Substitutions in a minibinder against a bacterial DUF5615 domain-containing protein

An arginine projects from a strand of the target, a bacterial DUF5615 domain-containing protein, into a site that also takes in several other arginines and a helix bearing exposed leucines. The binder is a helical miniprotein of 88 residues. No design here has been made or tested; all structures and binding effects are predictions.

Target sequence: MKFLLDMGVGQSTAAFLRDRGHDAVHLRERGLQRLPDEEIIEEAQKEGRIILTHDLDFGRLIALSRKRLPSVITLRLDNMQATNVNHYVIEVLAQFSSALEAGALVSVNERAIRVRHLPIE

Starting binder: MPPLSEVEREYAGQLIRLAVFAADHGELTAGEPRGLVAYMRGRSERARRVADYYEEAVDSVFEEEELSDEEAHARYEELIRRMREELR

Co-folded model of the target and the binder:
């Protein structure tokens, strides 16, 4: 699967995903860290990348836009250290890869994973 | 009661999508909806109802100590359903 990781997620998580055969890039690796969120969303959509973020703004913009893509995984974990993040990311991918490919907003905290199919009507 | 105007329908849709997002993420979005809520409250009776249901959903996010996570989610879904009814 293809991913775009924002500044709130560690670059080591991008490397972790690459080691597992995914096409993962971090905003810092692409020099996109200074772009407005709307332009980052456009880049993810053009490349068919799922956005992996700690920031509510990406999911909110997609919800309001009525777009089907890109999918967004929003991490709302109390512990954002890479080992913990990587554990939850793998769990999301194991359970919801088809939804993510079709277009979904995924919210993750330590108690639940919630999935909302896009577009939101 | 008259149906929502075209502008009121567009703004109601934005409030619905924000409520859905908040329900799924357990968190309010920053202040932008407050201007929209105030606008809708000053318009038709249906628009005011949509704004009131939105505000009730938002208040539930901050006052969840009395409800389980599942009860809170069911409450949000019911409020969203009521908002959608005003669009019909």
């Amino acid at each position: 699967m293809k991913f775009l990781l924002d500044m709130g997620v560690g670059q080591s998580t991008a490397a972790f995903l690459r080691d597992r055969g995914h096409d993962a890039v971090h905003l810092r690796e692409r020099g996109l860290q200074r772009l407005p969120d709307e332009e980052i969303i456009e880049e993810a959509q053009k490349e068919g990348r799922i956005i992996l973020t700690h920031d509510l703004d990406f999911g909110r913009l997609i919800a309001l836009s009525r777009k089907r893509l890109p999918s967004v995984i929003t991490l709302r974990l109390d512990n954002m250290q890479a080992t913990n993040v990587n554990h939850y990311v793998i769990e999301v991918l194991a359970q919801f890869s088809s939804a993510l490919e079709a277009g979904a907003l995924v919210s993750v905290n330590e108690r639940a994973i919630r999935v909302r199919h896009l577009p939101i009507e | 009661m008259p149906p929502l105007s075209e502008v009121e329908r567009e703004y109601a849709g934005q409030l619905i999508r924000l409520a859905v997002f908040a329900a799924d993420h357990g968190e309010l979005t920053a202040g932008e909806p407050r201007g929209l809520v105030a606008y809708m409250r000053g318009r038709s009776e249906r628009a005011r109802r949509v704004a009131d249901y939105y505000e009730e959903a938002v208040d539930s996010v901050f006052e969840e100590e009395e409800l389980s996570d599942e009860e809170a989610h069911a409450r949000y879904e019911e409020l969203i359903r009521r908002m959608r009814e005003e669009l019909r």

That strand arginine is Arg116. In the starting model it lies against binder Val20 and forms salt bridges with binder Asp24, on helix 1, and Glu77, on helix 4. Binder Arg17, Leu18 and Phe21, also on helix 1, cover the target helix from Leu56 to Leu64. Each design is compared with its parent sequence, meaning the best one found up to that point.

The V20A change seems to help predicted binding. Binder Val20 rests against target Arg116 and Ile120, and alanine keeps both neighbors with a smaller side chain, although binder Phe21 loses contact with target Leu105. Alanine suits a helix better than branched valine does, and it may also fit more easily where the chains come close. V20A is carried forward.

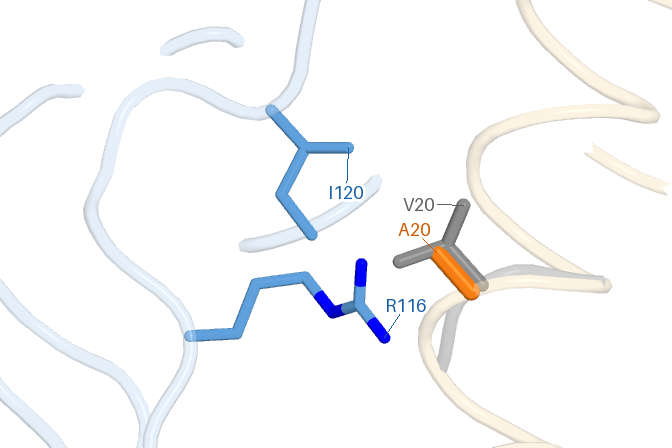
V20A beside target Arg116 and Ile120, with the old side chain in gray, the new one in orange and target residues in blue. In every panel, a dashed line is a polar contact in that particular model; the text follows the consensus of the predictions, so the two can differ.

L18A appears to impair predicted binding to the target. Leu18, on binder helix 1, lies across target Arg60 and Leu64, whereas alanine only grazes Leu64. Binder Thr29 also loses a hydrogen bond to Arg60, and binder Arg84 ends up near the like charge of target Arg116. The leucine probably supplies useful nonpolar cover for Leu64 and the aliphatic stem of Arg60, which a methyl group is too short to provide. Leu18 stays.

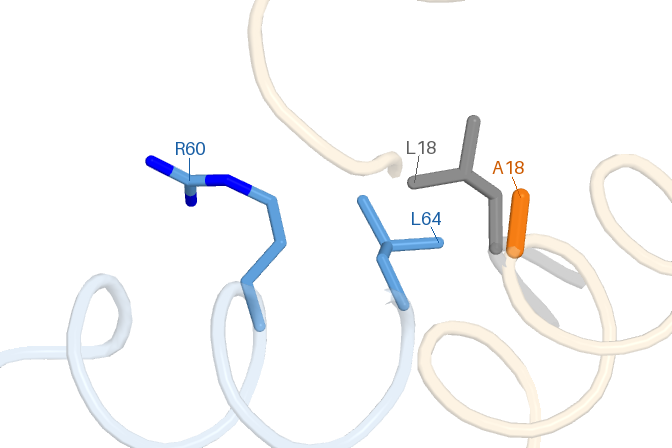
L18A with target Arg60 and Leu64.

H25T in the binder: likely a better binder than the parent sequence, by prediction. At the end of helix 1, His25 touches target Leu56, Thr74 and Ser107, and its backbone hydrogen-bonds to target Arg76. Threonine retains only Leu56. Elsewhere, binder Gln14 gains contact with target Leu64 and binder Asp24 with target Arg114. Binder Phe21 leaves target Ala63, and hydrogen bonds disappear between the Asp24 backbone and Ser107 and between binder Thr29 and target Arg60. The contacts do not clearly explain the gain, though a smaller residue may let the helix settle more comfortably. H25T is kept.

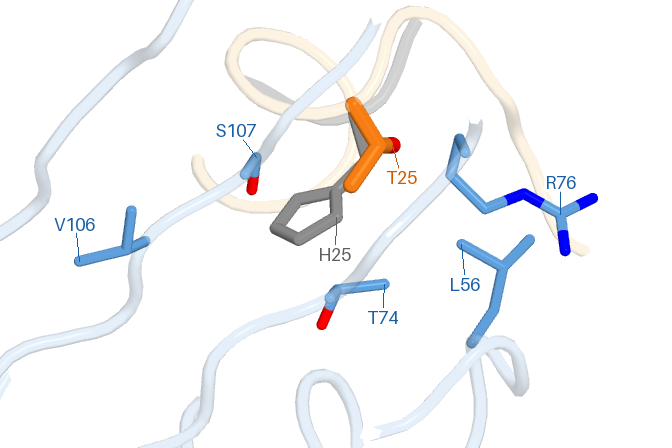
H25T among target Leu56, Thr74, Arg76 and Ser107.

Together, the Y11F and T29A changes seem to help in the model. Position 11, on binder helix 1, has no steady contact with the target as either residue. In the loop after that helix, Thr29 touches target Arg60, while Ala29 reaches target Leu56 as well. A small nonpolar side chain plausibly suits this patch, but neither substitution is tried alone, so the credit cannot be assigned. Both join the parent sequence.

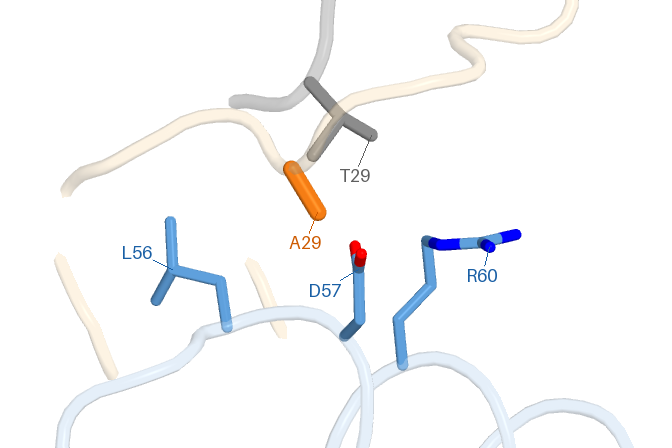
T29A near target Leu56, Asp57 and Arg60.

G35E with A57F appears to improve computed binding to the target. The positions lie on binder helices 2 and 3 respectively, and neither makes a lasting target contact before or after. The backbone of binder Ala20 does gain a hydrogen bond to target Arg116. Direct contacts at the substituted positions cannot explain the result; an effect on the binder's own fold, such as steadying a helix by replacing glycine, is possible. Both substitutions are carried forward.

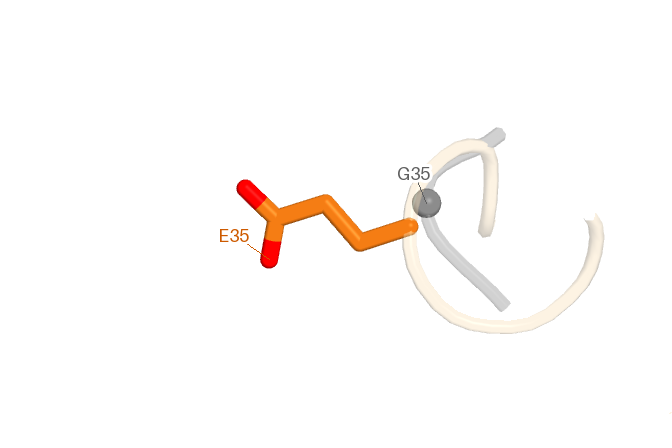
G35E, with no target residue near enough to be drawn.

A20W and D24Y in the binder: likely a far poorer binder than the parent sequence, as modelled. In the parent, these helix 1 residues both meet target Arg116, Ala20 through close contact and its backbone hydrogen bond, and Asp24 through a salt bridge. The new design cannot be placed reliably on the target, so its contacts are unknown. Large aromatic rings may crowd this spot, and tyrosine gives up the negative charge, but their effects cannot be separated. Neither is kept.

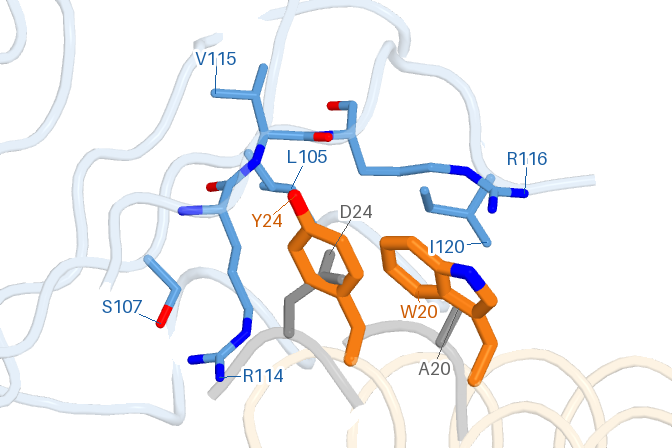
A20W and D24Y with target Leu105, Ser107, Arg114, Arg116 and Ile120.

The R17W and A23Y changes seem to hurt predicted binding badly. On binder helix 1, Arg17 stretches over target Ala63, Leu64, Arg66 and Ile120 and hydrogen-bonds to the Ile120 backbone, while Ala23 only brushes target Arg114 and Arg116. No dependable complex emerges for this design. Despite the like charge of Arg66 nearby, arginine may offer a reach that tryptophan cannot copy, or tyrosine may be too bulky at position 23. The parent sequence stands.

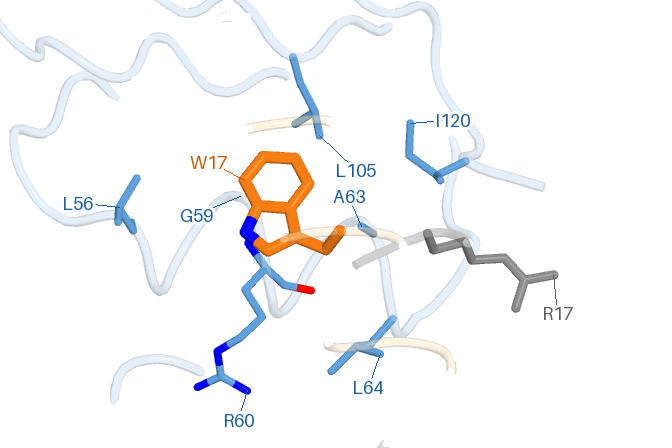
R17W with target Arg60, Ala63, Leu64 and Ile120 among its neighbors.

A20E appears to weaken modelled binding to the target. The glutamate forms a salt bridge with target Arg116, but gives up alanine's contact with target Ile120 and its backbone hydrogen bond to Arg116. Binder Arg17 also loses its hold on target Leu64 and the Ile120 backbone. Given the earlier gain from valine to alanine, a close fit seems to matter more here than an added charge pair. Ala20 stays.

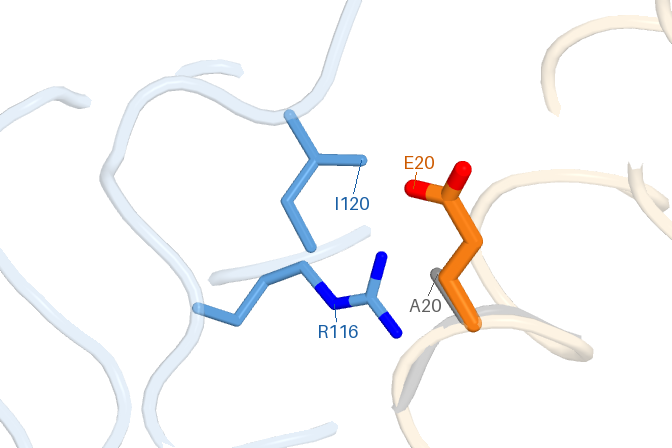
A20E beside target Arg116 and Ile120.

A20G and F21M in the binder: by prediction, likely a much poorer binder than the parent sequence. The parent's Phe21 sits among target Leu56, Gly59, Arg60 and Leu105, next to where Ala20 meets target Arg116 and Ile120. The model finds no trustworthy placement for the new design. Glycine may loosen helix 1, and flexible methionine may fill the space over Gly59 less well than a flat ring; either could be responsible. Both are dropped.

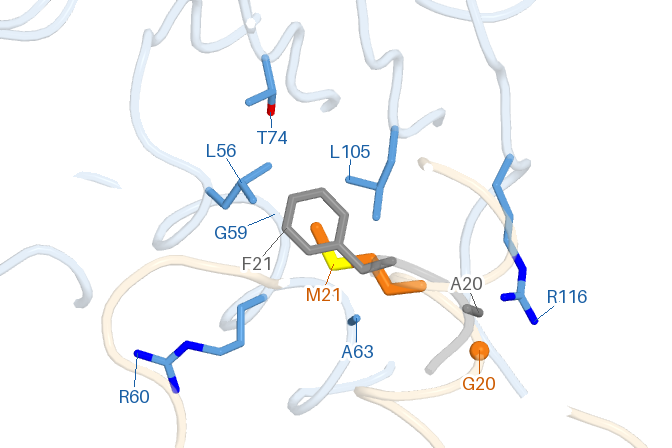
A20G and F21M with target Leu56, Gly59, Arg60, Leu105 and Arg116.

The F21S and D69Y changes seem to do severe harm to computed binding. Serine removes the ring that bridges the target helix and Leu105. Tyrosine removes the charge with which Asp69, on binder helix 4, pairs with target Arg111 in a loop. The bound arrangement is too uncertain to supply new contacts, and the loss could reflect reduced nonpolar burial, the missing salt bridge or both. The parent sequence is unchanged.

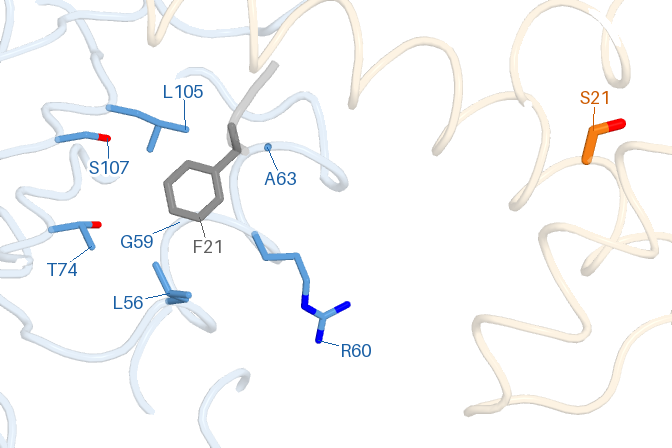
F21S, laid onto the earlier design's pose, with target Leu56, Gly59, Arg60 and Leu105.

D24S with D69N appears to impair predicted binding greatly. Binder Asp24 loses its salt bridge to target Arg116, and the serine only skims that residue and target Ser107 and Arg114. Binder Asn69 hydrogen-bonds to Arg114 in place of the aspartate's salt bridge to target Arg111. Along helix 4, Glu70 loses its salt bridge and His73 its hydrogen bond to Arg114, and binder Arg84 lets go of the target Glu121 backbone. Neutral polar groups seem to be poor replacements for acids facing these arginines, although the share of each substitution is unknown. Neither is retained.

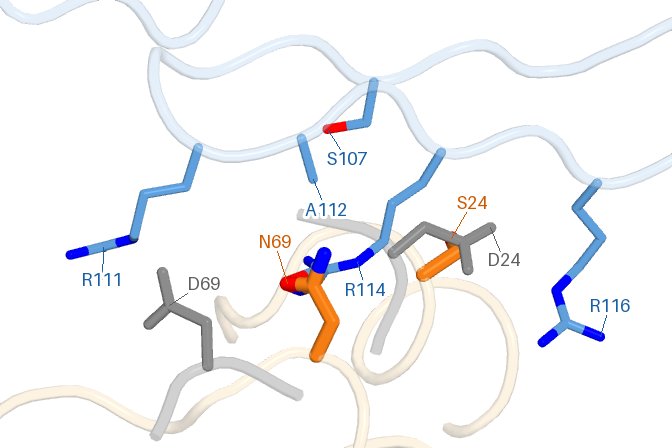
D24S and D69N with target Ser107, Arg111, Arg114 and Arg116.

L18W and D24Q in the binder: likely a far weaker binder than the parent sequence in the model. Trp18 touches target Arg60 and Leu64, as leucine does. Gln24 leaves target Arg114 and Arg116 and instead hydrogen-bonds to target Ser107 and the Leu105 backbone. Binder Gln14 loses Leu64, and the hydrogen bonds from binder Arg17 to target Ile120 and from binder Ala20 to Arg116 disappear. The new hydrogen bonds may not repay the lost salt bridge, or the bulky tryptophan may displace helix 1. The pair is set aside.

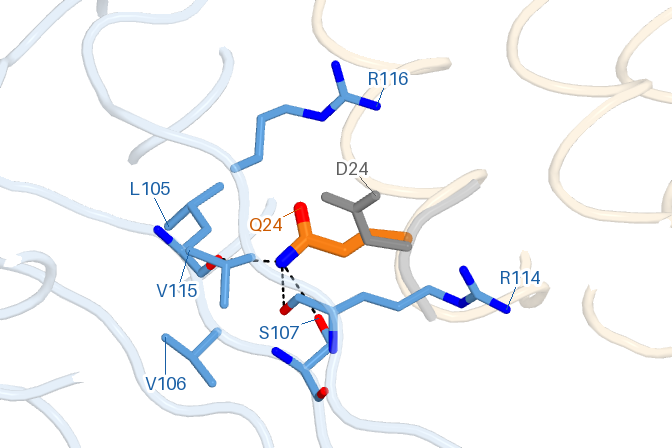
D24Q with target Leu105, Ser107, Arg114 and Arg116.

The A30E change seems to do essentially nothing to predicted binding. Ala30, in the binder loop after helix 1, makes only glancing contact with target Arg60, and glutamate is similarly peripheral to Arg60 and target Asp57. No salt bridge forms, which suggests that the added charge is left mostly in solvent. The parent sequence keeps Ala30.

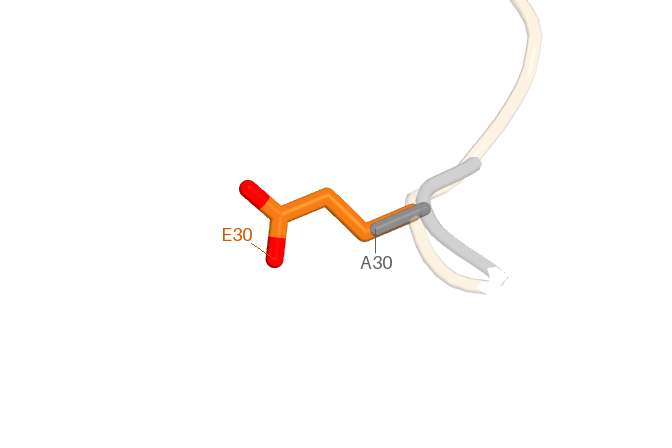
A30E, with no target residue close enough to appear.

I16S appears to impair modelled binding sharply. Either residue at this helix 1 position scarcely reaches target Glu121, so direct contact does not account for the drop. Its neighbors change, however: binder Arg17 loses target Leu64 and its hydrogen bond to the Ile120 backbone, and binder Ala20 loses its hydrogen bond to target Arg116. Arg17 gains contact with Glu121, and binder Asp69 gains a salt bridge to target Arg114. Isoleucine may help hold helix 1 in position in a way that small, polar serine cannot. Ile16 stays.

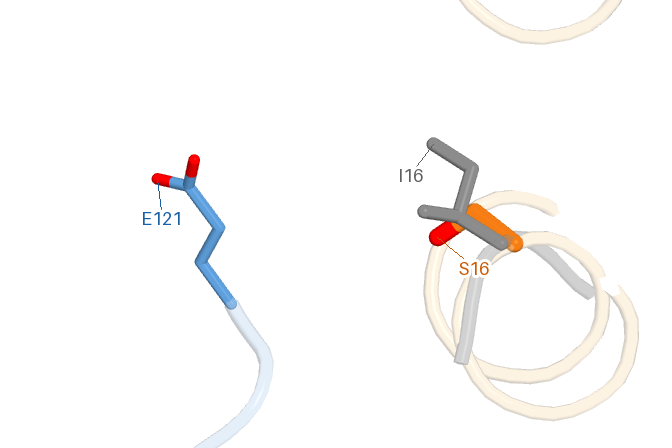
I16S near target Glu121.

L18F and F21L in the binder: expected to be a much poorer binder than the parent sequence. In the parent, Leu18 covers target Arg60 and Leu64, and Phe21 covers target Leu56, Gly59, Arg60 and Leu105. With the side chains exchanged, no credible bound arrangement is found. The composition is identical, which suggests that the shape at these positions matters beyond nonpolar character alone. The exchange is not kept.

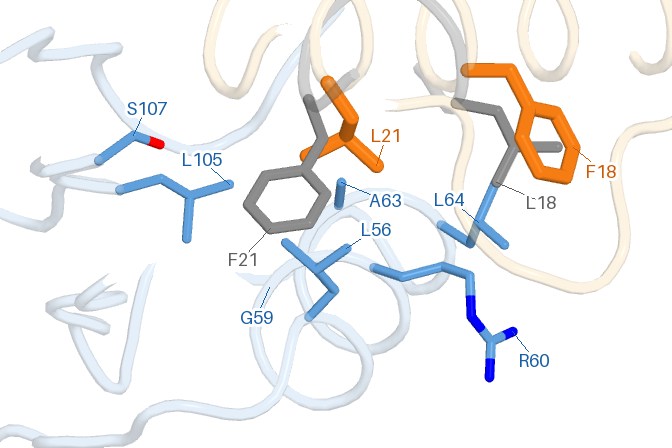
L18F and F21L with target Leu56, Gly59, Arg60, Leu64 and Leu105.

The F21S and E70W changes seem to hurt predicted binding heavily. They remove the ring that lies against the target helix and the helix 4 carboxylate that pairs with target Arg114, and the design's position on the target is left unresolved. Every design that replaces binder Phe21 fares far worse, which points to the ring, but each also carries another substitution. Neither change is adopted.

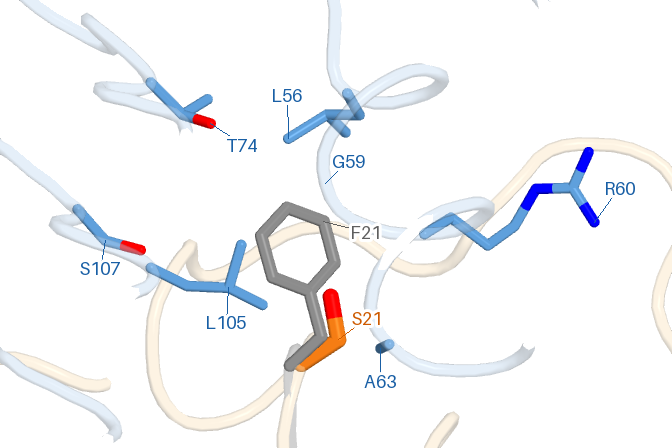
F21S, superimposed on the earlier design's pose, with target Leu56, Gly59, Arg60, Ala63 and Leu105.

The best design overall carries Y11F, V20A, H25T, T29A, G35E and A57F. It is predicted to be a far better binder than the starting design, and its interface is modelled with confidence.

Final binder: MPPLSEVEREFAGQLIRLAAFAADTGELAAGEPRELVAYMRGRSERARRVADYYEEFVDSVFEEEELSDEEAHARYEELIRRMREELR

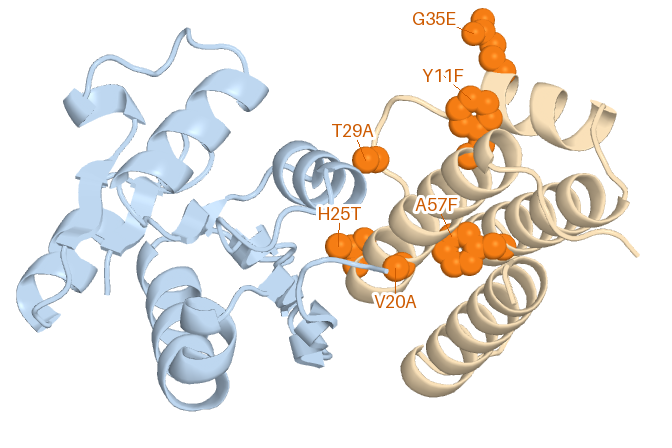
The whole final complex, with the target in pale blue, the binder in pale orange and the side chains that differ from the start as orange spheres.

The predictions favor a binder whose helix 1 fits closely against the target's nonpolar patch. That means phenylalanine at binder position 21, over target Leu56, Gly59, Arg60 and Leu105, and leucine at 18, over Arg60 and Leu64, with binder Arg17 reaching the target Ile120 backbone. Small residues are favored around them: alanine at 20, threonine at 25 and, less certainly, alanine at 29. Binder Ile16 is worth preserving despite its marginal contact, and Phe11, Glu35 and Phe57 come with improved designs although their individual roles are unresolved.

Facing the target's arginines, the predictions favor well-placed acids: binder Asp24 and Glu77 for Arg116, Asp69 for Arg111, and Glu70, supported by His73, for Arg114. The evidence for positions 17, 21, 24, 69 and 70 comes only from paired substitutions, and that for 73 and 77 only from modelled contacts. Extra acid brings no predicted gain at position 30 and a loss at 20. The changes to avoid, on these predictions, are shortening Leu18 or Ile16, replacing the Phe21 ring, neutralizing the paired acids and adding bulk where helix 1 passes target Arg116.